Student: What surface does this binder cover?

Tutor: It lies along a helix near the start of a bacterial cytidine deaminase and reaches onto the neighbouring strands, a surface that mixes alanines and leucines with polar and charged side chains. All structures and binding effects here are computed predictions, not experimental measurements.

Student: The target sequence is MIYRETGRESRQRDLEEVHSVDAKQQAAQHQGETDRALIRAADQARRFAYVPYSGFRVGAALLDEKGCLFSGCNVENASYGATCCAERTAVFKAISEGAGKIRRMAVVCDQDKPCMPCGICRQVLAEFATEDFLLLAAAADGSYRAYTIEGLLPDAFSL

The starting design, a 64-residue minibinder with two helices, is GAPPKGTPEYLRYESYYLTRLIRLELELIAVYQQIERRGSATPEDRERYRYLREQIAEAERALQ

Backbone model:
Amino acid sequence: MIYRETGRESRQRDLEEVHSVDAKQQAAQHQGETDRALIRAADQARRFAYVPYSGFRVGAALLDEKGCLFSGCNVENASYGATCCAERTAVFKAISEGAGKIRRMAVVCDQDKPCMPCGICRQVLAEFATEDFLLLAAAADGSYRAYTIEGLLPDAFSL
Amino acid sequence: GAPPKGTPEYLRYESYYLTRLIRLELELIAVYQQIERRGSATPEDRERYRYLREQIAEAERALQ
């Protein structure tokens, strides 16, 4: 066995048995698998978007500190102030269903570059995020960038 | 099999298996974290690993 990077995945069958020397690398690999599944969940939620005014679909999926998954999509309204973004839809659903604090969220939308939440949504995320929270801002091709709350909202209001 | 892609039935099916896959992956991460903490794998860890790996593979096939 040797300590390995992503190019070593074909050797997973040789590592079917659990070995302590590989445990840290394997945990990191499976965190990556979790993140890809979260992005796919966000992409699935995007398909439900109600966007008759803009046509711009956004999906979000979050993982709370208990490992529970919640998702949401943007829901537009003719009165713009009543429009709800995907991120807030997911967060409010999670909170109303008794979720813990939010550990991770993926956001996916119709653009070819990473999909960034708006300022209001960043503040909502800051309210409920764990200290180790990461936002996965995904592009349509499945690539993503990861952001901390501080990276998203360096001057976040807090009490 | 899986319902036809693009249907409401498929969306519920996909959500179920994505939720299951995430939970299984988190459990597997916990196994590896326990091994890292102890410095070695126990027979129970190996049995848990095999079970989780089988369930993950099943969920991944369902999502294909």

The first step is L26H, in the binder's first helix. What happens?

Tutor: Predicted binding is weaker. Binder L26 only grazes target T34, L63 and G67. Histidine settles against T34, but contacts with target V18 and S20 are lost elsewhere, including a backbone hydrogen bond from binder G39. The polar ring may shift how the helix sits. The starting sequence remains the working design.

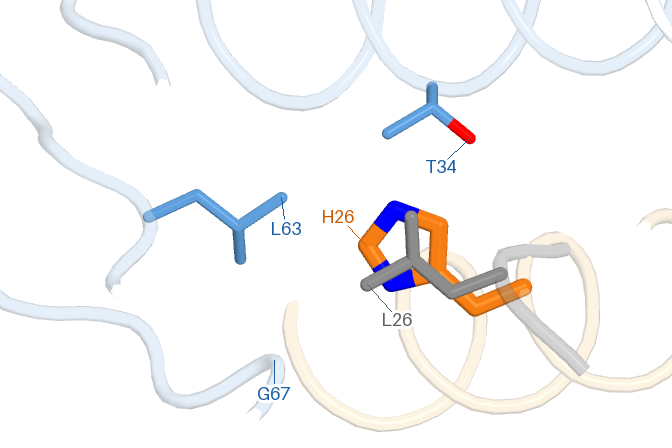
L26H is shown with the old side chain in gray, the new one in orange, and target T34, L63 and G67 in blue. Only one of the repeated predictions is pictured each time, with dashes for its possible hydrogen bonds; the text goes by what most predictions agree on, which may be fewer bonds.

Student: What about T19R, in the same helix?

Tutor: It scores above the working design and is kept. Threonine hardly reaches L69, on a target strand, whereas arginine lies against it and hydrogen bonds to its backbone. The longer side chain probably helps by bridging the gap with a hydrogen bond donor at its tip.

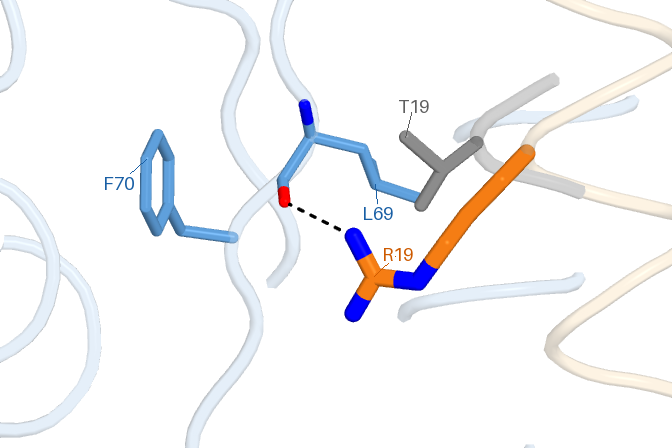
T19R is shown beside target L69 and F70.

Student: How does L28N fare, further along that helix?

Tutor: Computed binding goes down sharply, so leucine stays. Binder L28 rests against target H30. With asparagine, the binder cannot be placed reliably, leaving no new contacts to read. A short, polar amide may be a poor substitute for a hydrocarbon surface against the histidine ring.

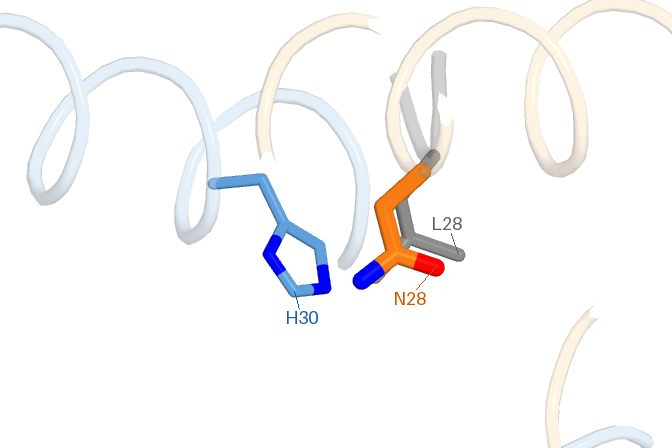
L28N is shown with target H30.

Student: And L28K at the same position?

Tutor: This scores far below the working design and is dropped. Again there is no dependable binding arrangement. Lysine has length to spare, so reach alone seems insufficient, and the spot beside target H30 appears to prefer a nonpolar side chain.

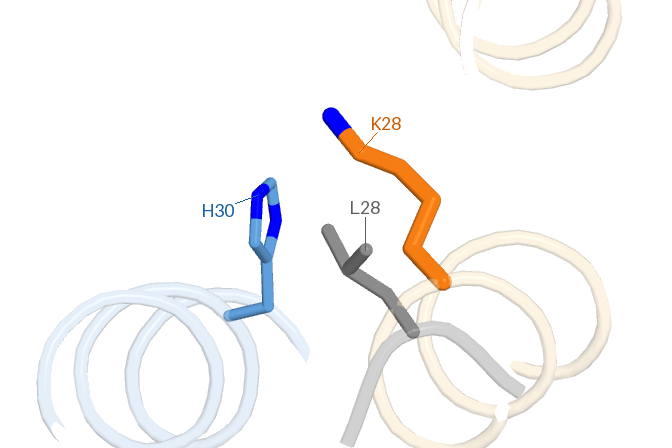
L28K is shown next to target H30.

Student: What does L11Y do, near the start of the first helix?

Tutor: It is predicted to improve binding and joins the working design. Tyrosine keeps leucine's backbone hydrogen bond with target Q44 and its contact with F48, and also reaches R47. A broad aromatic ring could suit both phenylalanine and the flat end of arginine. Elsewhere, binder R46 gains a contact with target L15.

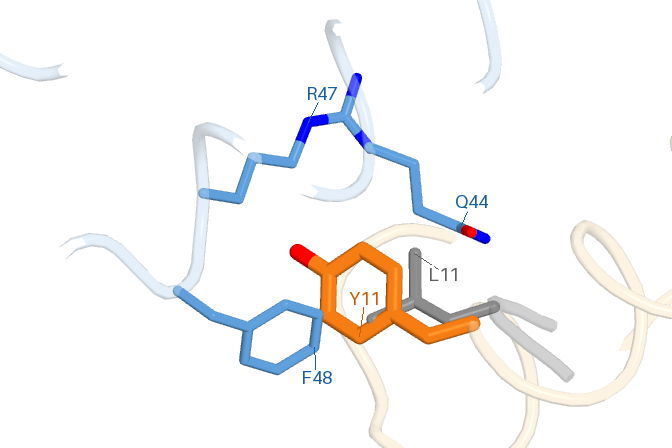
L11Y is shown among target Q44, R47 and F48.

Student: What about T7S, in the loop before that helix?

Tutor: Computed binding is essentially unchanged. Neither residue makes a lasting contact with the target, so removing a methyl group here has little to disturb. The working design keeps threonine.

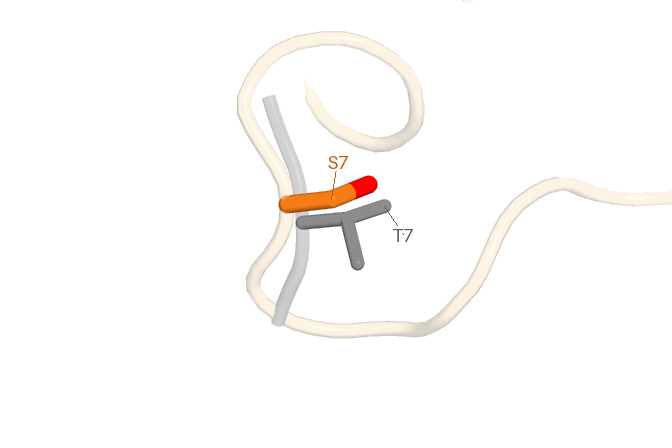
T7S is shown with no target residue close enough to be drawn.

Student: The next step combines Q33E in the first helix with Y49E and R53K in the second. What is the result?

Tutor: Predicted binding is stronger, and all three are carried forward. Binder position 33 has no steady target contact before or after. Y49E gives up a contact with target V18, while K53 brushes target Q26 and H30, where arginine had no steady partner. Binder A41 and R46 also lose touch with target V18 and L15, respectively. These contacts don't explain the gain, and no single replacement can take the credit.

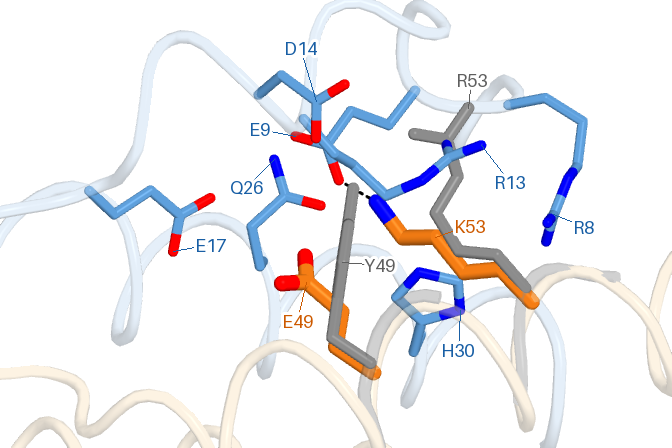
Y49E and R53K are shown with target residues including R13, E17, Q26 and H30.

Student: How about I22S in the first helix, G39L in the connecting loop and R46K in the second helix?

Tutor: Together they are predicted to impair binding severely, and none is kept. Binder I22 nestles among target A37, L38, L63 and L69, while binder G39 and R46 merely skim target S20 and E16. The variant has no reliable placement. Putting a small, polar serine into that hydrophobic patch is a plausible cause, though this step doesn't isolate it.

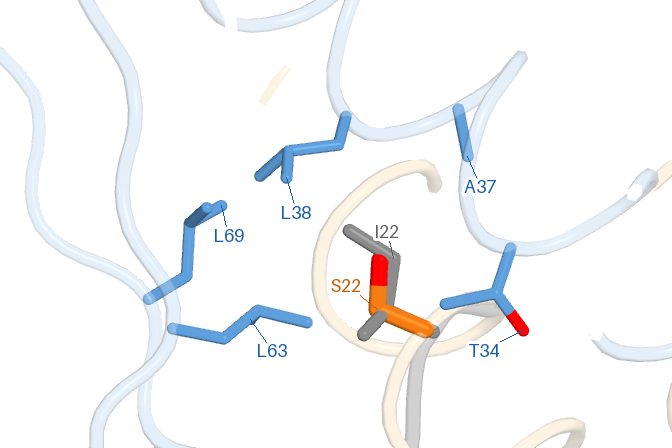
I22S is laid onto the earlier design's pose, with target T34, A37, L38, L63 and L69.

Student: What happens with E25T, in the middle of the first helix?

Tutor: Computed binding goes down, so glutamate stays. Binder E25 hydrogen bonds to target H30 and lies against both H30 and E33, despite sharing the latter's negative charge. Threonine still touches H30 but lacks the hydrogen bond, and binder L26 loses target T34. Those losses apparently outweigh any relief from charge repulsion.

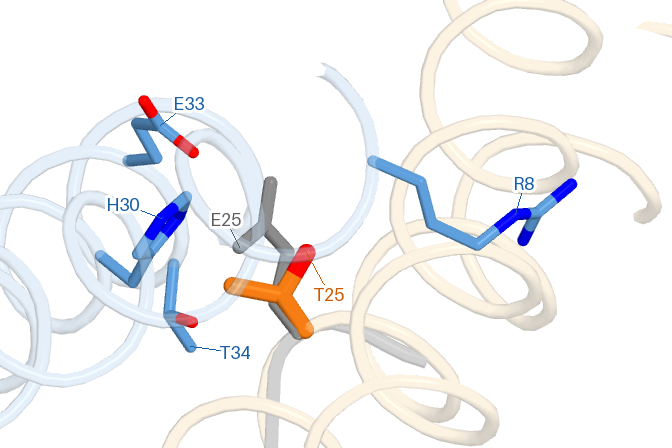
E25T is shown with target R8, H30, E33 and T34.

Student: And R19W and G39M, together with E60W in the second helix?

Tutor: That combination scores below the working design and is set aside. W19 makes only glancing contact with target L69, where arginine sat closely, and binder L26 loses target T34. There are new contacts too: binder M39 meets target E16, binder W60 meets target R36, and binder E14 forms a salt bridge with target R47. Added contacts need not mean stronger predicted binding, and the loss cannot be assigned to one replacement.

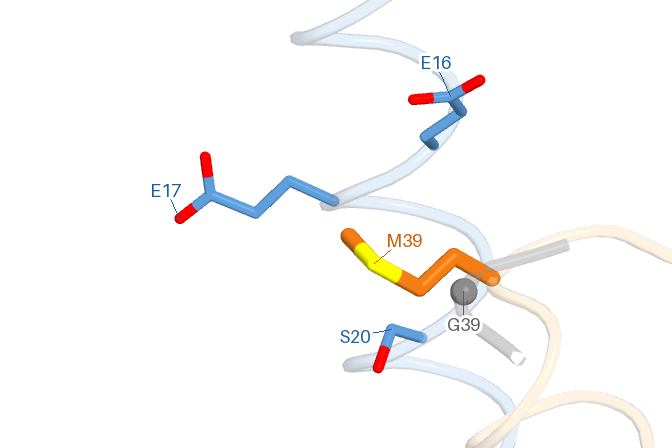
G39M is shown near target E16, E17 and S20.

Student: What does I29Y do in the first helix?

Tutor: Predicted binding is much weaker, and isoleucine is retained. Binder I29 fits against target H30 and Q31. Tyrosine touches A27 and Q31 instead, and binder E25 also loses its close fit against H30. The larger ring probably cannot occupy this space without disturbing the arrangement around the histidine.

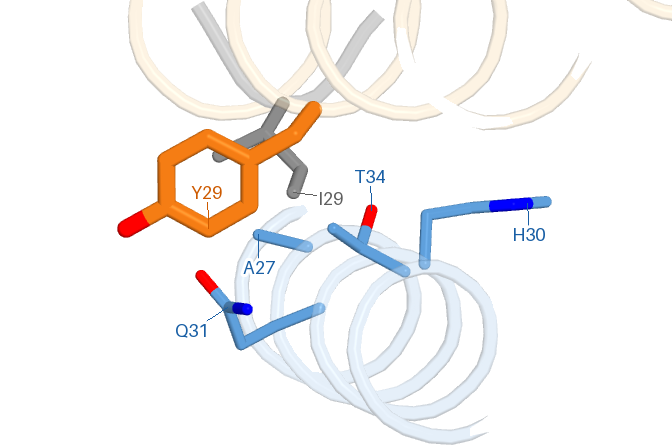
I29Y is shown with target A27, H30, Q31 and T34.

Student: How does E60Q fare on its own?

Tutor: It scores about level with the working design and isn't adopted. Binder E60 sits near the like charge of target E33, and neutral glutamine only brushes that residue. Removing the charge makes little difference, which suggests that this repulsion costs little.

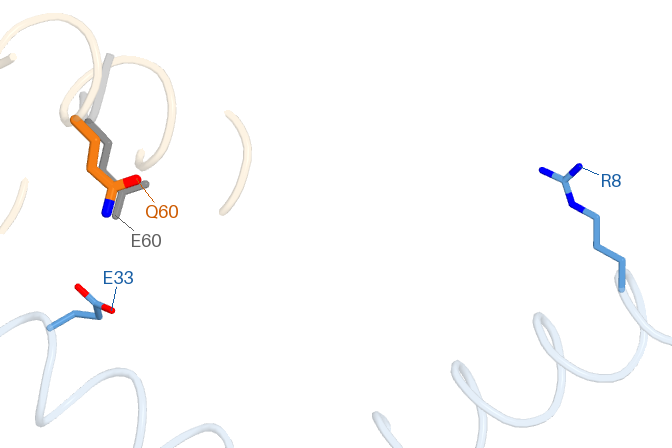
E60Q is shown with target R8 and E33.

Student: What about I22A?

Tutor: Computed binding goes down steeply, and the binder has no trustworthy position on the target. Alanine is nonpolar, but probably too small to cover target A37, L38, L63 and L69 as isoleucine does. That also fits the earlier step containing serine, and this single replacement shows that the position matters by itself. Binder I22 stays.

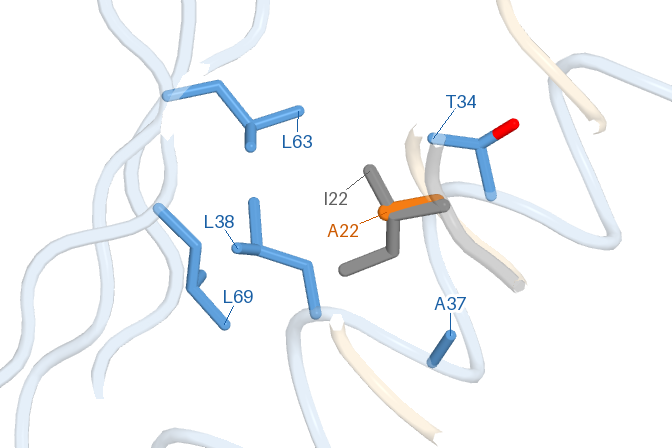
I22A is laid onto the earlier design's pose, beside target T34, A37, L38, L63 and L69.

Student: Y11L restores the starting residue. What does that do?

Tutor: Predicted binding is about the same, so the working design keeps tyrosine. Leucine preserves the backbone hydrogen bond with target Q44 and the contact with F48, but loses the close fit against Q44 and R47. Tyrosine's earlier advantage doesn't reappear, so it may depend on the rest of the sequence, and the R47 contact looks dispensable.

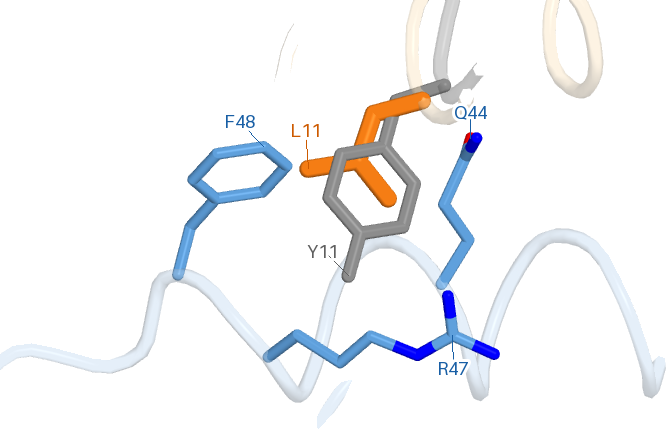
Y11L is shown beside target Q44, R47 and F48.

Student: And L18K, in the first helix?

Tutor: It is predicted to impair binding greatly and is discarded. Binder L18 covers target A37 and A41 and leans against R40. The lysine variant cannot be positioned with any certainty. A likely reason is that it brings a positive charge onto a nonpolar surface, right beside a positive arginine.

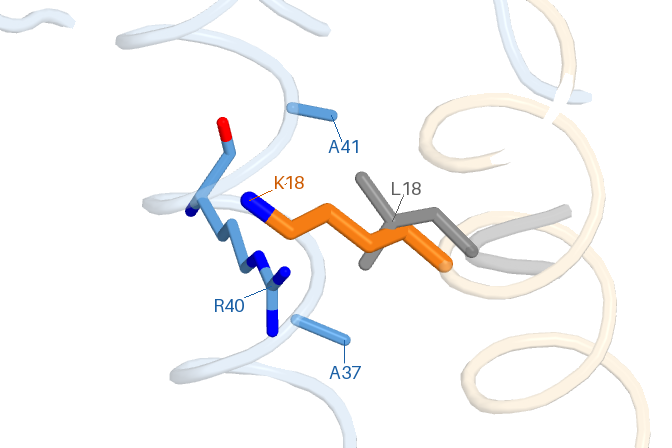
L18K is laid onto the earlier design's pose, with target A37, R40 and A41.

Student: What comes of L28T?

Tutor: It scores far below the working design, which keeps leucine. Where leucine simply rests on target H30, threonine hydrogen bonds to H30 and T34 and touches H30 and E33. However, the binder now sits differently, so these bonds are not additions to the old interface. Asparagine, lysine and threonine all suggest that the original arrangement relies on a sizeable nonpolar side chain here.

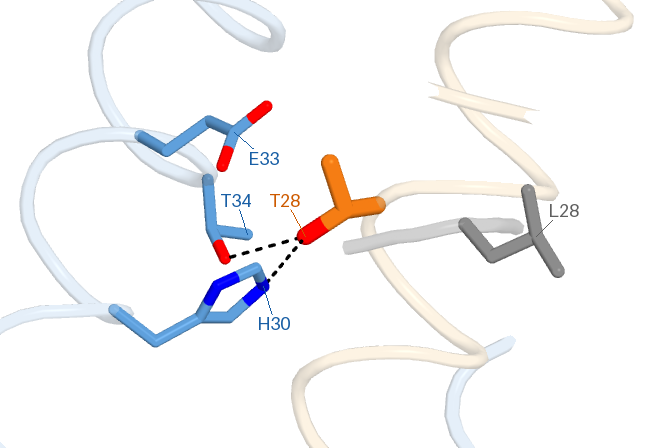
L28T is shown with the old binder laid onto the new pose, beside target H30, E33 and T34.

Student: How do I29A, K53R and E60R fare together?

Tutor: Predicted binding is weaker, and none is carried forward. Binder R53 hydrogen bonds to target Q26, which lysine only brushed, and binder R60 turns the repulsion with target E33 into a salt bridge. But A29 touches target A27 in place of H30 and Q31, and binder E25 no longer fits snugly against H30. As with I29Y, disruption around the histidine may be responsible, although the three effects cannot be separated.

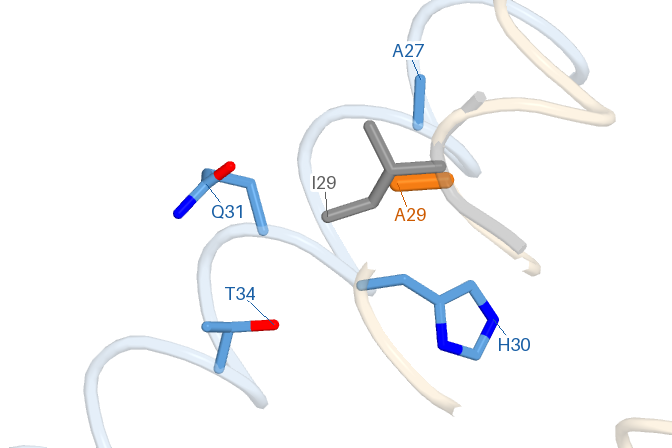
I29A is shown among target A27, H30, Q31 and T34.

Student: What about E36F near the end of the first helix, S40L in the connecting loop, and K53R?

Tutor: Computed binding holds roughly steady, and the working design stays as it is. Binder F36 keeps glutamate's contact with target K24 and adds S20, while binder L40 reaches target E16, where serine had no steady partner. Binder R53 hydrogen bonds to target Q26, and binder R19 regains its hydrogen bond to the backbone of target L69, which had lapsed. The contacts don't explain why these additions bring no net gain.

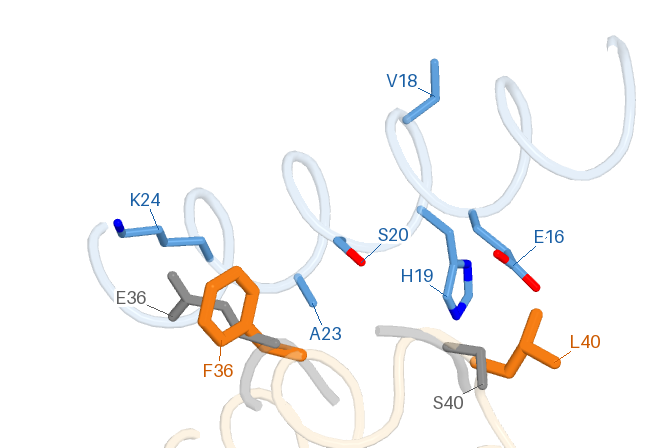
E36F and S40L are shown with target residues including E16, S20 and K24.

Student: Which design is best overall?

Tutor: The one carrying L11Y, T19R, Q33E, Y49E and R53K. It scores far above the start, and its interface is predicted with confidence. Its sequence is GAPPKGTPEYYRYESYYLRRLIRLELELIAVYEQIERRGSATPEDRERERYLKEQIAEAERALQ

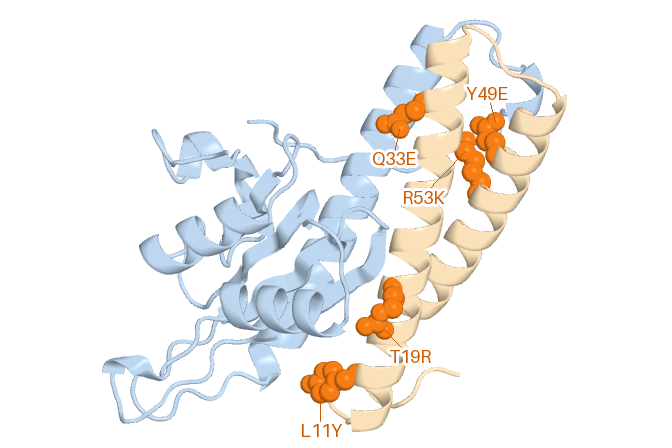
The whole final complex is shown with the target in pale blue, the binder in pale orange, and side chains that differ from the start as orange spheres.

Student: So what does this target want from a binder?

Tutor: The predictions favor a helix with well-fitted aliphatic side chains: binder L18 over target A37 and A41, I22 in the patch of target A37, L38, L63 and L69, and L28 and I29 around target H30. Single replacements at each of these four positions cause large predicted losses.

Around that core, they favor binder E25 hydrogen bonding to target H30, and binder R19 reaching target L69. Binder position 11 accepts tyrosine or leucine against target F48. Binder E14 forms a salt bridge with target R40, though no step tests it.

They disfavor a positive charge at binder position 18, a small residue at 22, threonine at 25, histidine at 26, polar or charged residues at 28, and a bulky ring at 29. Extra contacts around the edge, even new salt bridges, are no assurance of stronger predicted binding, so the nonpolar core is the part to preserve first.